A nanobody against ribosomal protein uL24

The surface covered by this nanobody was a stretch of beta strands and adjoining loops on uL24, a protein of the bacterial large ribosomal subunit. It presented nonpolar leucine, valine and proline side chains alongside charged and polar ones. All structures and binding outcomes here were computed, and none was measured.

Target sequence: MAAAKIKKGDSVVVLSGKDKGRTGTVLQVQPKDGKVVVEGVNVATKHRKPTQQNPQGGIDRVPAPMHISKVAVADKDGKPTRVRFEIKDGVKVRVAVKSGETIDG

Starting nanobody: QWQLVESGGGLVQAGGSLRLSCTASGFTVSDYLMGWYRQTAGNEREWVAFILTSGYTVYADSVKGRFTISRDNAKNTVYLQMNSLKPEDTAVYYCAAFDFPGGETSPYWGQGTPVTVSS

Predicted complex (target, then binder):
């Protein structure tokens, strides 16, 4: 799966695993590691270390990187779509392969 | 060594506005995913807004159109402009920095700045 077709800010849908079918916004892409961070997806439970200011610490739920192969760009209906590049008005844009709709916001 | 210091919280009447600031030291805010979370008593911290390294912004549905996250790279500061405040916006607001490039999966948190919106 080409990481260059998924960008920060994209709406994506999870293709497999415990979060299958969930959609979210891409917060970060890590091309060298083949990973992506998606809001609301692959949420990890992290224990916040006690400090002098907060001696009890805490529990935080934060997004964690996941393999980019587990997500696809979501169309306007929230369904997975493949992406291609097209030139519109002199600008390279991404479009959904089957519908032809422009994905870039 | 990474530190985040929030400020700007306080008491405000419903419909009012506040601007929260999060000043960072030890790193450059434009190099990392930055966000604001908030926490009410008895609940987990919940996501409010992110600003991506590209400058793209993402908001929770409950604050869209009312809150704006931004940053000032010269001051190494991230802001949350909160307009049209509602009593349900009452919470302690936390700045978060995500060091994913450094392999960290836990964010760095500030100390929090309390916001109270009275009806």
């Amino acid at each position: 799966m080409a990481a260059a077709k998924i960008k920060k800010g994209d709406s994506v849908v999870v293709l497999s695993g415990k979060d299958k079918g969930r959609t979210g916004t891409v917060l970060q892409v890590q091309p060298k590691d083949g990973k992506v961070v998606v809001e609301g997806v692959n949420v990890a439970t992290k224990h916040r270390k006690p400090t002098q200011q907060n001696p009890q610490g805490g529990i935080d739920r934060v997004p964690a990187p996941m393999h980019i192969s587990k997500v696809a760009v979501a169309d306007k209906d929230g369904k997975p779509t493949r992406v291609r590049f097209e030139i519109k008005d002199g600008v390279k844009v991404r479009v959904a392969v089957k519908s032809g709709e422009t994905i870039d916001g | 060594q990474w530190q985040l210091v929030e400020s700007g919280g306080g008491l405000v009447q419903a419909g009012g506005s506040l601007r929260l600031s999060c000043t960072a030291s030890g790193f450059t805010v434009s190099d990392y995913l930055m966000g604001w979370y908030r926490q009410t008593a008895g609940n987990e911290r919940e996501w409010v807004a992110f600003i991506l390294t590209s400058g793209y912004t993402v908001y929770a549905d409950s604050v869209k159109g009312r809150f704006t996250i931004s940053r000032d790279n010269a001051k190494n500061t991230v802001y949350l402009q909160m307009n049209s405040l509602k009593p349900e916006d009452t919470a302690v607001y936390y700045c978060a920095a995500f060091d994913f490039p450094g392999g960290e999966t836990s964010p760095y948190w500030g100390q929090g700045t309390p916001v109270t919106v009275s009806s």

Residues were numbered sequentially along each chain, without an antibody numbering scheme. In the starting model, the binder's CDR1 and CDR2 loops lay around target L27 and K8, while CDR3 reached target V37, K46, V62 and P65. Framework residues met the target's charged R48, D60 and R61. Each round mutated the working design, meaning the best design so far, and was judged against it.

In round 1, the predicted effect of S54D on binding was favorable. The serine in CDR2 had only grazed target K8, whereas the aspartate packed against it. A negative charge beside the lysine plausibly helped, even though binder R45 lost its salt bridge to target D60. Binder F98 also gained contact with target P63. S54D was carried forward.

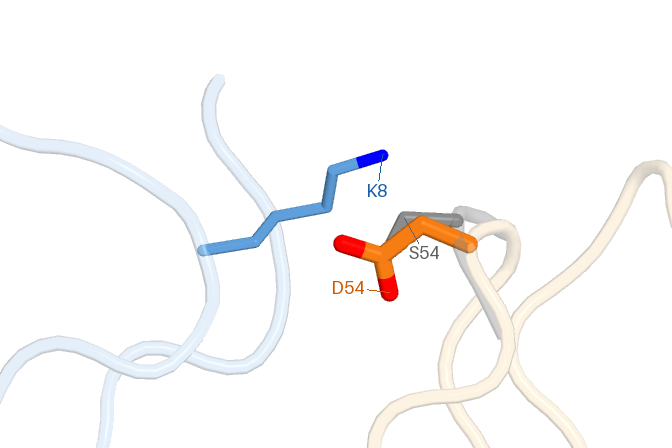
S54D beside target K8, with the old side chain gray, the new one orange and target residues blue. Throughout, dashed lines are the polar contacts of just the one model drawn; a bond that most other predictions lack is treated as absent in the text.

Once T105I and S106M were made in round 2, the binder was predicted to grip more loosely than the working design. In CDR3, I105 traded a hydrogen bond to target K46 for packing along target V62 through P65, and M106 found no steady partner. Binder F98 lost target P63. The added nonpolar contact apparently did not repay the losses, and the pair was dropped.

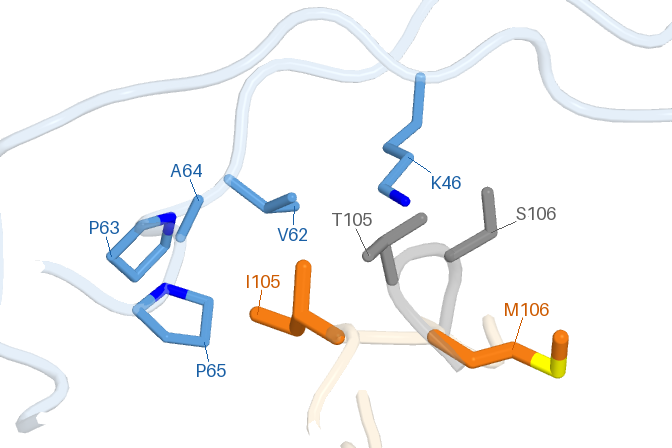
T105I and S106M with target K46 and V62 through P65.

Following F98Y and T105D in round 3, the target was expected to be bound far worse. These CDR3 mutations added a hydroxyl to a ring resting on target V62 and P63 and charged the residue that had hydrogen-bonded to target K46. No reliable complex emerged, so neither new contacts nor individual blame could be assigned.

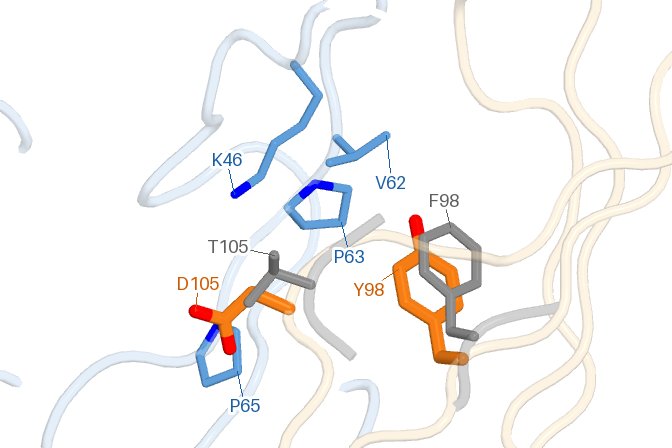
F98Y and T105D with target K46, V62, P63 and P65.

Round 4 evaluated L52Y with T105Q, and the prediction was strongly unfavorable. L52 in CDR2 had lain against target K8 and L27, and T105 had bonded to target K46. Both replacements were larger and might have crowded the interface, but the binder's placement was too uncertain to tell.

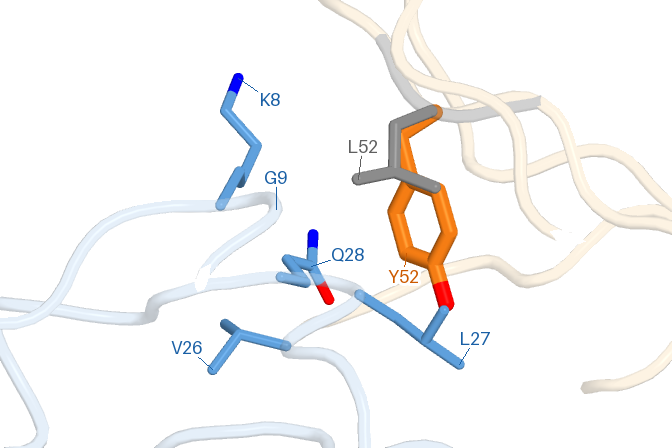
L52Y, laid onto the earlier design's pose, near target K8, G9 and L27.

For F98I alone, in round 5, the computed effect was strongly unfavorable. The phenylalanine had covered target V62 and P63, and without it the binder could not be placed with confidence. Since isoleucine is also nonpolar, the ring's flat shape and reach probably mattered beyond its hydrophobicity.

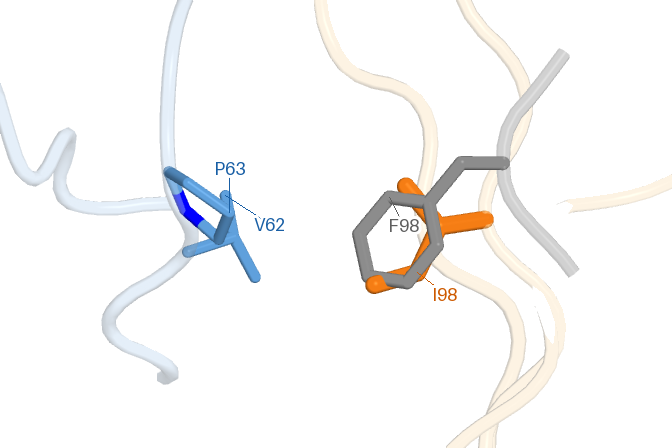
F98I with target V62 and P63.

With P107Y in round 6, the modelled grip was about as tight as the working design's. This CDR3 proline had touched target V62. Tyrosine kept that contact, reached target K46 and hydrogen-bonded to target D60. However, binder T105 lost its bond to target K46, and binder R45 and W109 stopped packing against target R48. Gains and losses seemed to cancel, and proline stayed.

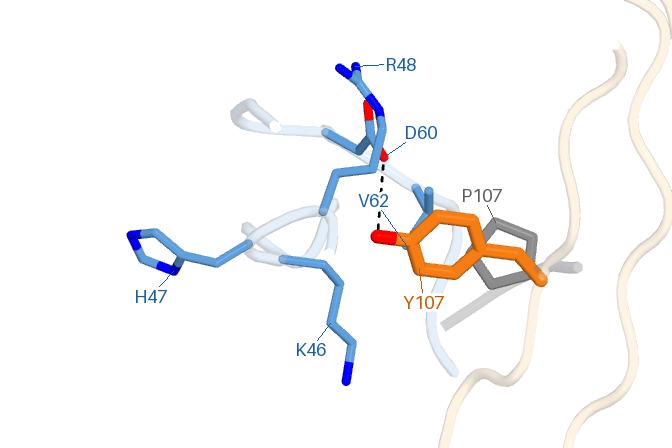
P107Y with target K46, R48, D60 and V62.

After Y56G in round 7, the target was predicted to be bound better. The CDR2 tyrosine had rested on target G9, while glycine made no lasting contact, so the contacts did not explain the gain. Removing a bulky ring or freeing the backbone may have let the loop settle more comfortably. Y56G joined S54D in the working design.

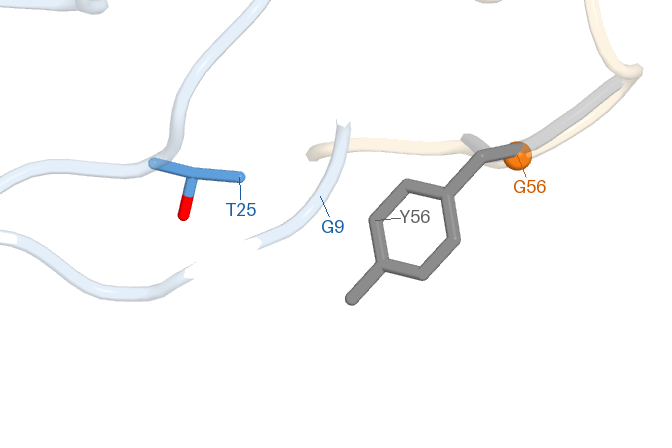
Y56G with target G9 and T25.

Round 8 tested L33F, and the computed verdict was strongly unfavorable. L33 in CDR1 had packed against target L27, leucine on leucine. The variant gave no dependable binding arrangement, perhaps because a rigid ring was too large for that space.

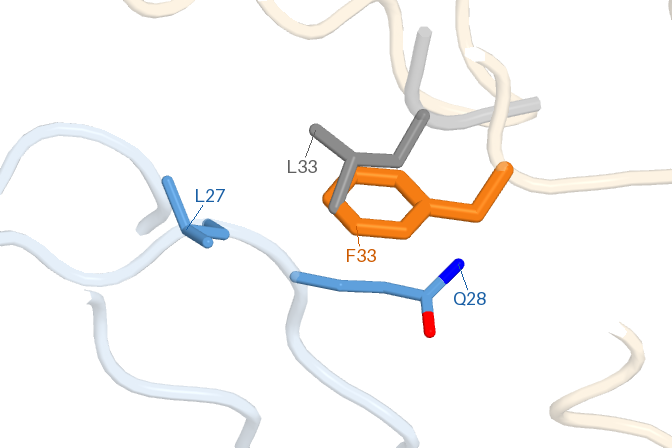
L33F with target L27 and Q28.

In round 9, the predicted effect of L33I was strongly unfavorable. The binder adopted a different pose, in which I33 had left target L27 and only brushed target P63 and P65. Isoleucine matches leucine in size but branches closer to the backbone. Taken with L33F, this suggested that the position needed leucine's particular shape.

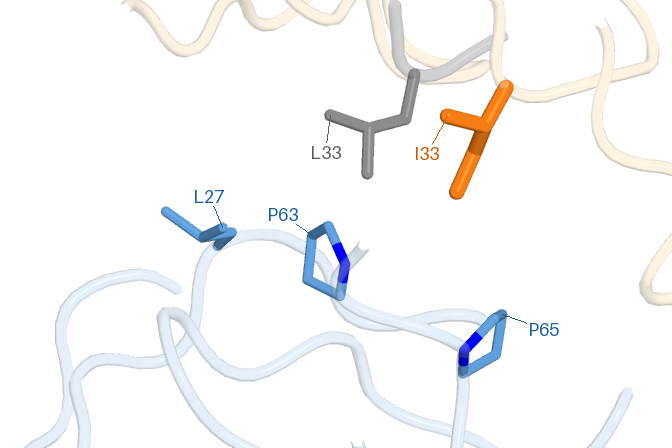
L33I with target L27, P63 and P65.

Once D54S and F100L were made in round 10, the binder was expected to hold on far more loosely. The first removed the aspartate beside target K8, and the second removed a CDR3 ring lying on target Q28, V37 and P65. No trustworthy pose was found. Round 1 suggested some cost for the return to serine, but this pair could not apportion the loss.

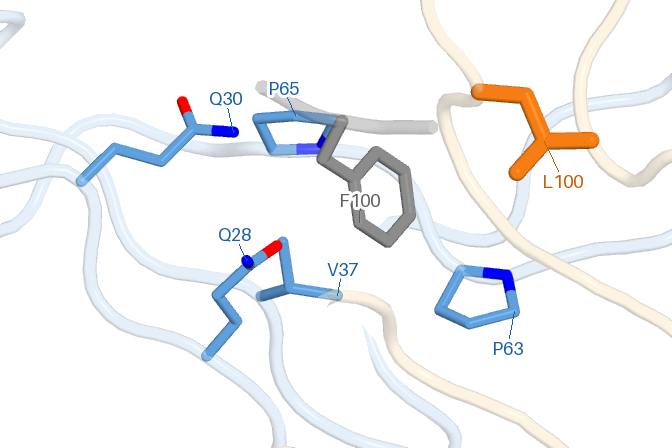
F100L, laid onto the earlier design's pose, near target Q28, V37 and P65.

Following P101T and S106N in round 11, predicted binding was far better than the working design's. In CDR3, P101 had skimmed target Q28 and S106 had skimmed target K46, and neither replacement touched the target steadily. The gains lay elsewhere: binder F50 reached target E39 and P63, and binder F100 also reached P63. Meanwhile, binder T105 gave up its earlier hydrogen bond to target K46, and binder P107 left target V62. Replacing a rigid proline may have let the loop seat the rings better, although neither mutation was tested alone. Both were carried forward.

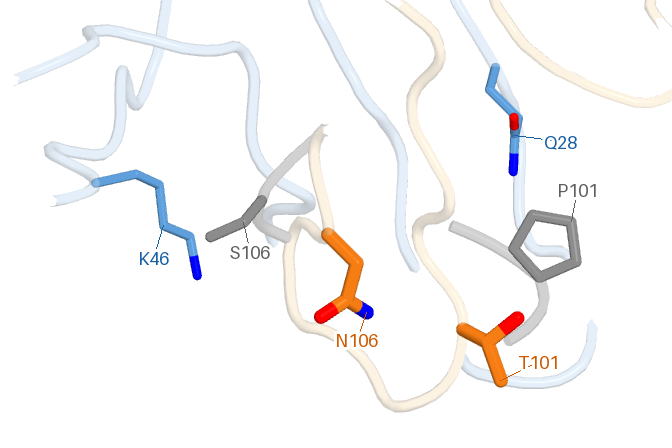
P101T and S106N with target Q28 and K46.

Round 12 assessed F98L with F100R, and the prediction was strongly unfavorable. Between them, the phenylalanines had covered target Q28, V37, V62, P63 and P65. A smaller side chain and a charged one presumably suited this mostly nonpolar patch poorly, but there was no credible complex to inspect.

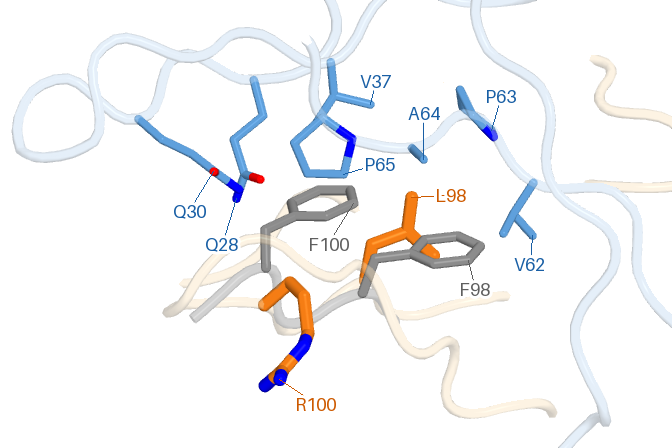
F98L and F100R with target Q28, V37, V62, P63 and P65.

For F50W in round 13, the computed effect was unfavorable. At this CDR2 position, tryptophan met target L27, E39 and P63, just as phenylalanine had. The contacts therefore offered no explanation, though the larger ring may have fitted less neatly among the same neighbors.

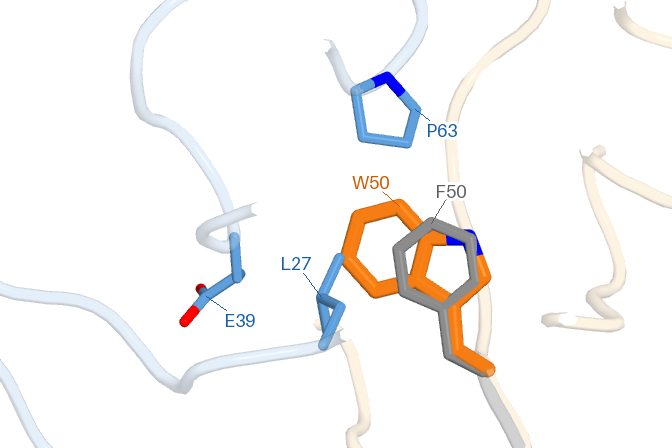
F50W with target L27, E39 and P63.

With F100V in round 14, the modelled grip was far looser. Valine kept the backbone hydrogen bond to target Q30 and the packing against Q28 and P65, but fell short of V37 and P63. Binder F50 and F98 also lost target P63. A new salt bridge from binder E104 to target K46 and renewed contact between binder P107 and target V62 did not compensate. The ring thus seemed to support its neighbors' packing as well as its own.

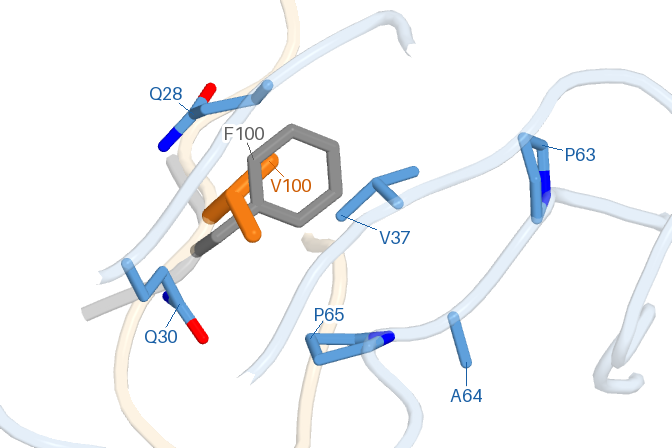
F100V with target Q28, Q30, V37, P63 and P65.

After T53Q in round 15, the target was expected to be bound worse. This CDR2 threonine had hydrogen-bonded to target K8, whereas glutamine made only glancing contact with target Q28. Glutamine can accept hydrogen bonds too, but its longer side chain probably carried the polar group out of position.

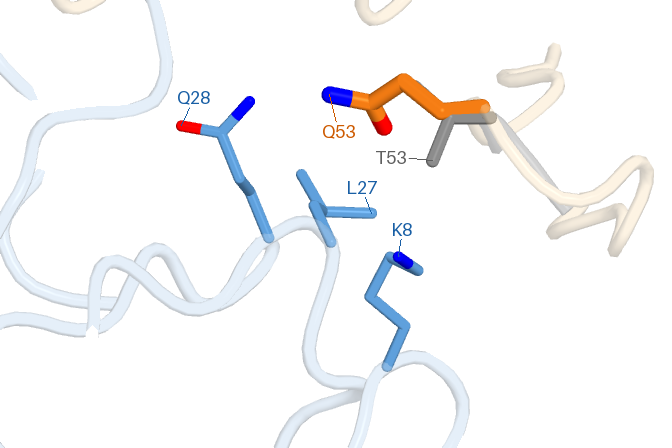
T53Q with target K8, L27 and Q28.

Round 16 evaluated F100S, and the computed verdict was strongly unfavorable. The phenylalanine had spanned target Q28, V37, P63 and P65, and the serine variant found no convincing pose. Since every variant lacking this ring had fared far worse, a large aromatic face appeared to be what the site required.

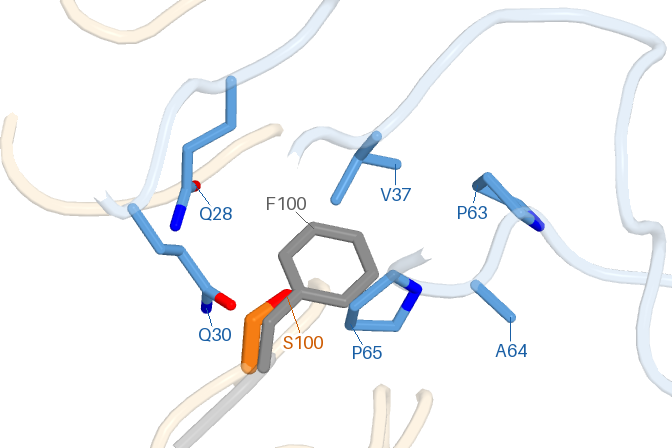
F100S, laid onto the earlier design's pose, near target Q28, V37, P63 and P65.

In round 17, the predicted effect of P107W was unfavorable. The proline now lay against target K46. Tryptophan kept that contact, added packing against target D60 and V62, and hydrogen-bonded to D60, while binder W47 gained a bond to target E39. Yet binder F50 lost target P63, and binder T105 lost a backbone hydrogen bond to target K46. As with tyrosine, a large ring here seemed to gain contacts at other residues' expense, and proline was retained.

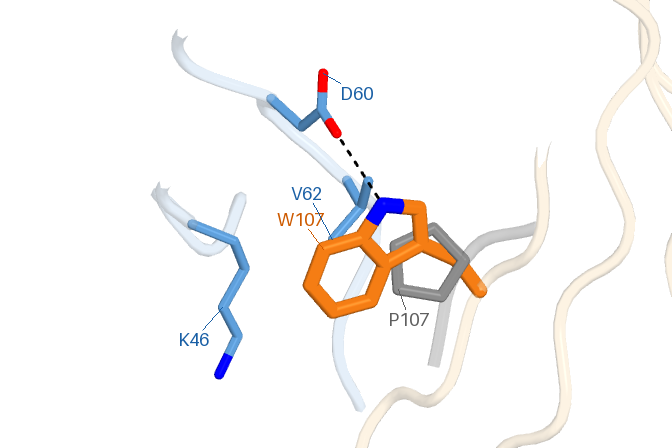
P107W with target K46, D60 and V62.

The best design overall was the one from round 11, carrying S54D, Y56G, P101T and S106N. It was predicted to bind far better than the start, and its interface was modelled with confidence.

Final sequence: QWQLVESGGGLVQAGGSLRLSCTASGFTVSDYLMGWYRQTAGNEREWVAFILTDGGTVYADSVKGRFTISRDNAKNTVYLQMNSLKPEDTAVYYCAAFDFTGGETNPYWGQGTPVTVSS

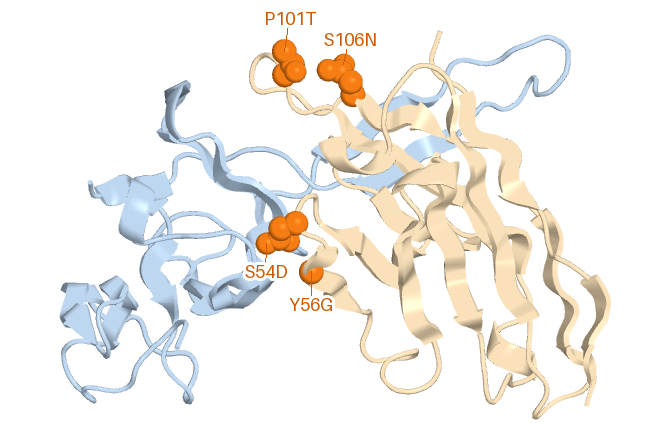
The final complex, with the target pale blue, the binder pale orange and side chains that differ from the start as orange spheres.

Taken together, the predictions favored a binder with closely fitted nonpolar side chains over target L27, V37, V62, P63 and P65. That meant phenylalanine at binder positions 98 and 100, leucine at 33, and phenylalanine over tryptophan at 50. Beside target K8, they favored a short hydrogen-bonding threonine at 53 and an acidic residue at 54. Binder L52 and T105 were changed only in pairs, so the case for keeping each was less direct. The framework contacts, including binder E44 with target R61 and binder W109 with target R48 and D60, remained in the final model but were never probed by mutation.

The predictions also favored glycine at binder position 56 and the combination of threonine at 101 with asparagine at 106, although none made steady contact with the target. They argued against shrinking the CDR3 phenylalanines or making them polar, against changing the size or branching of L33, and against lengthening T53. A large ring at 107 brought no predicted benefit, apparently because each new contact had to be weighed against those it displaced.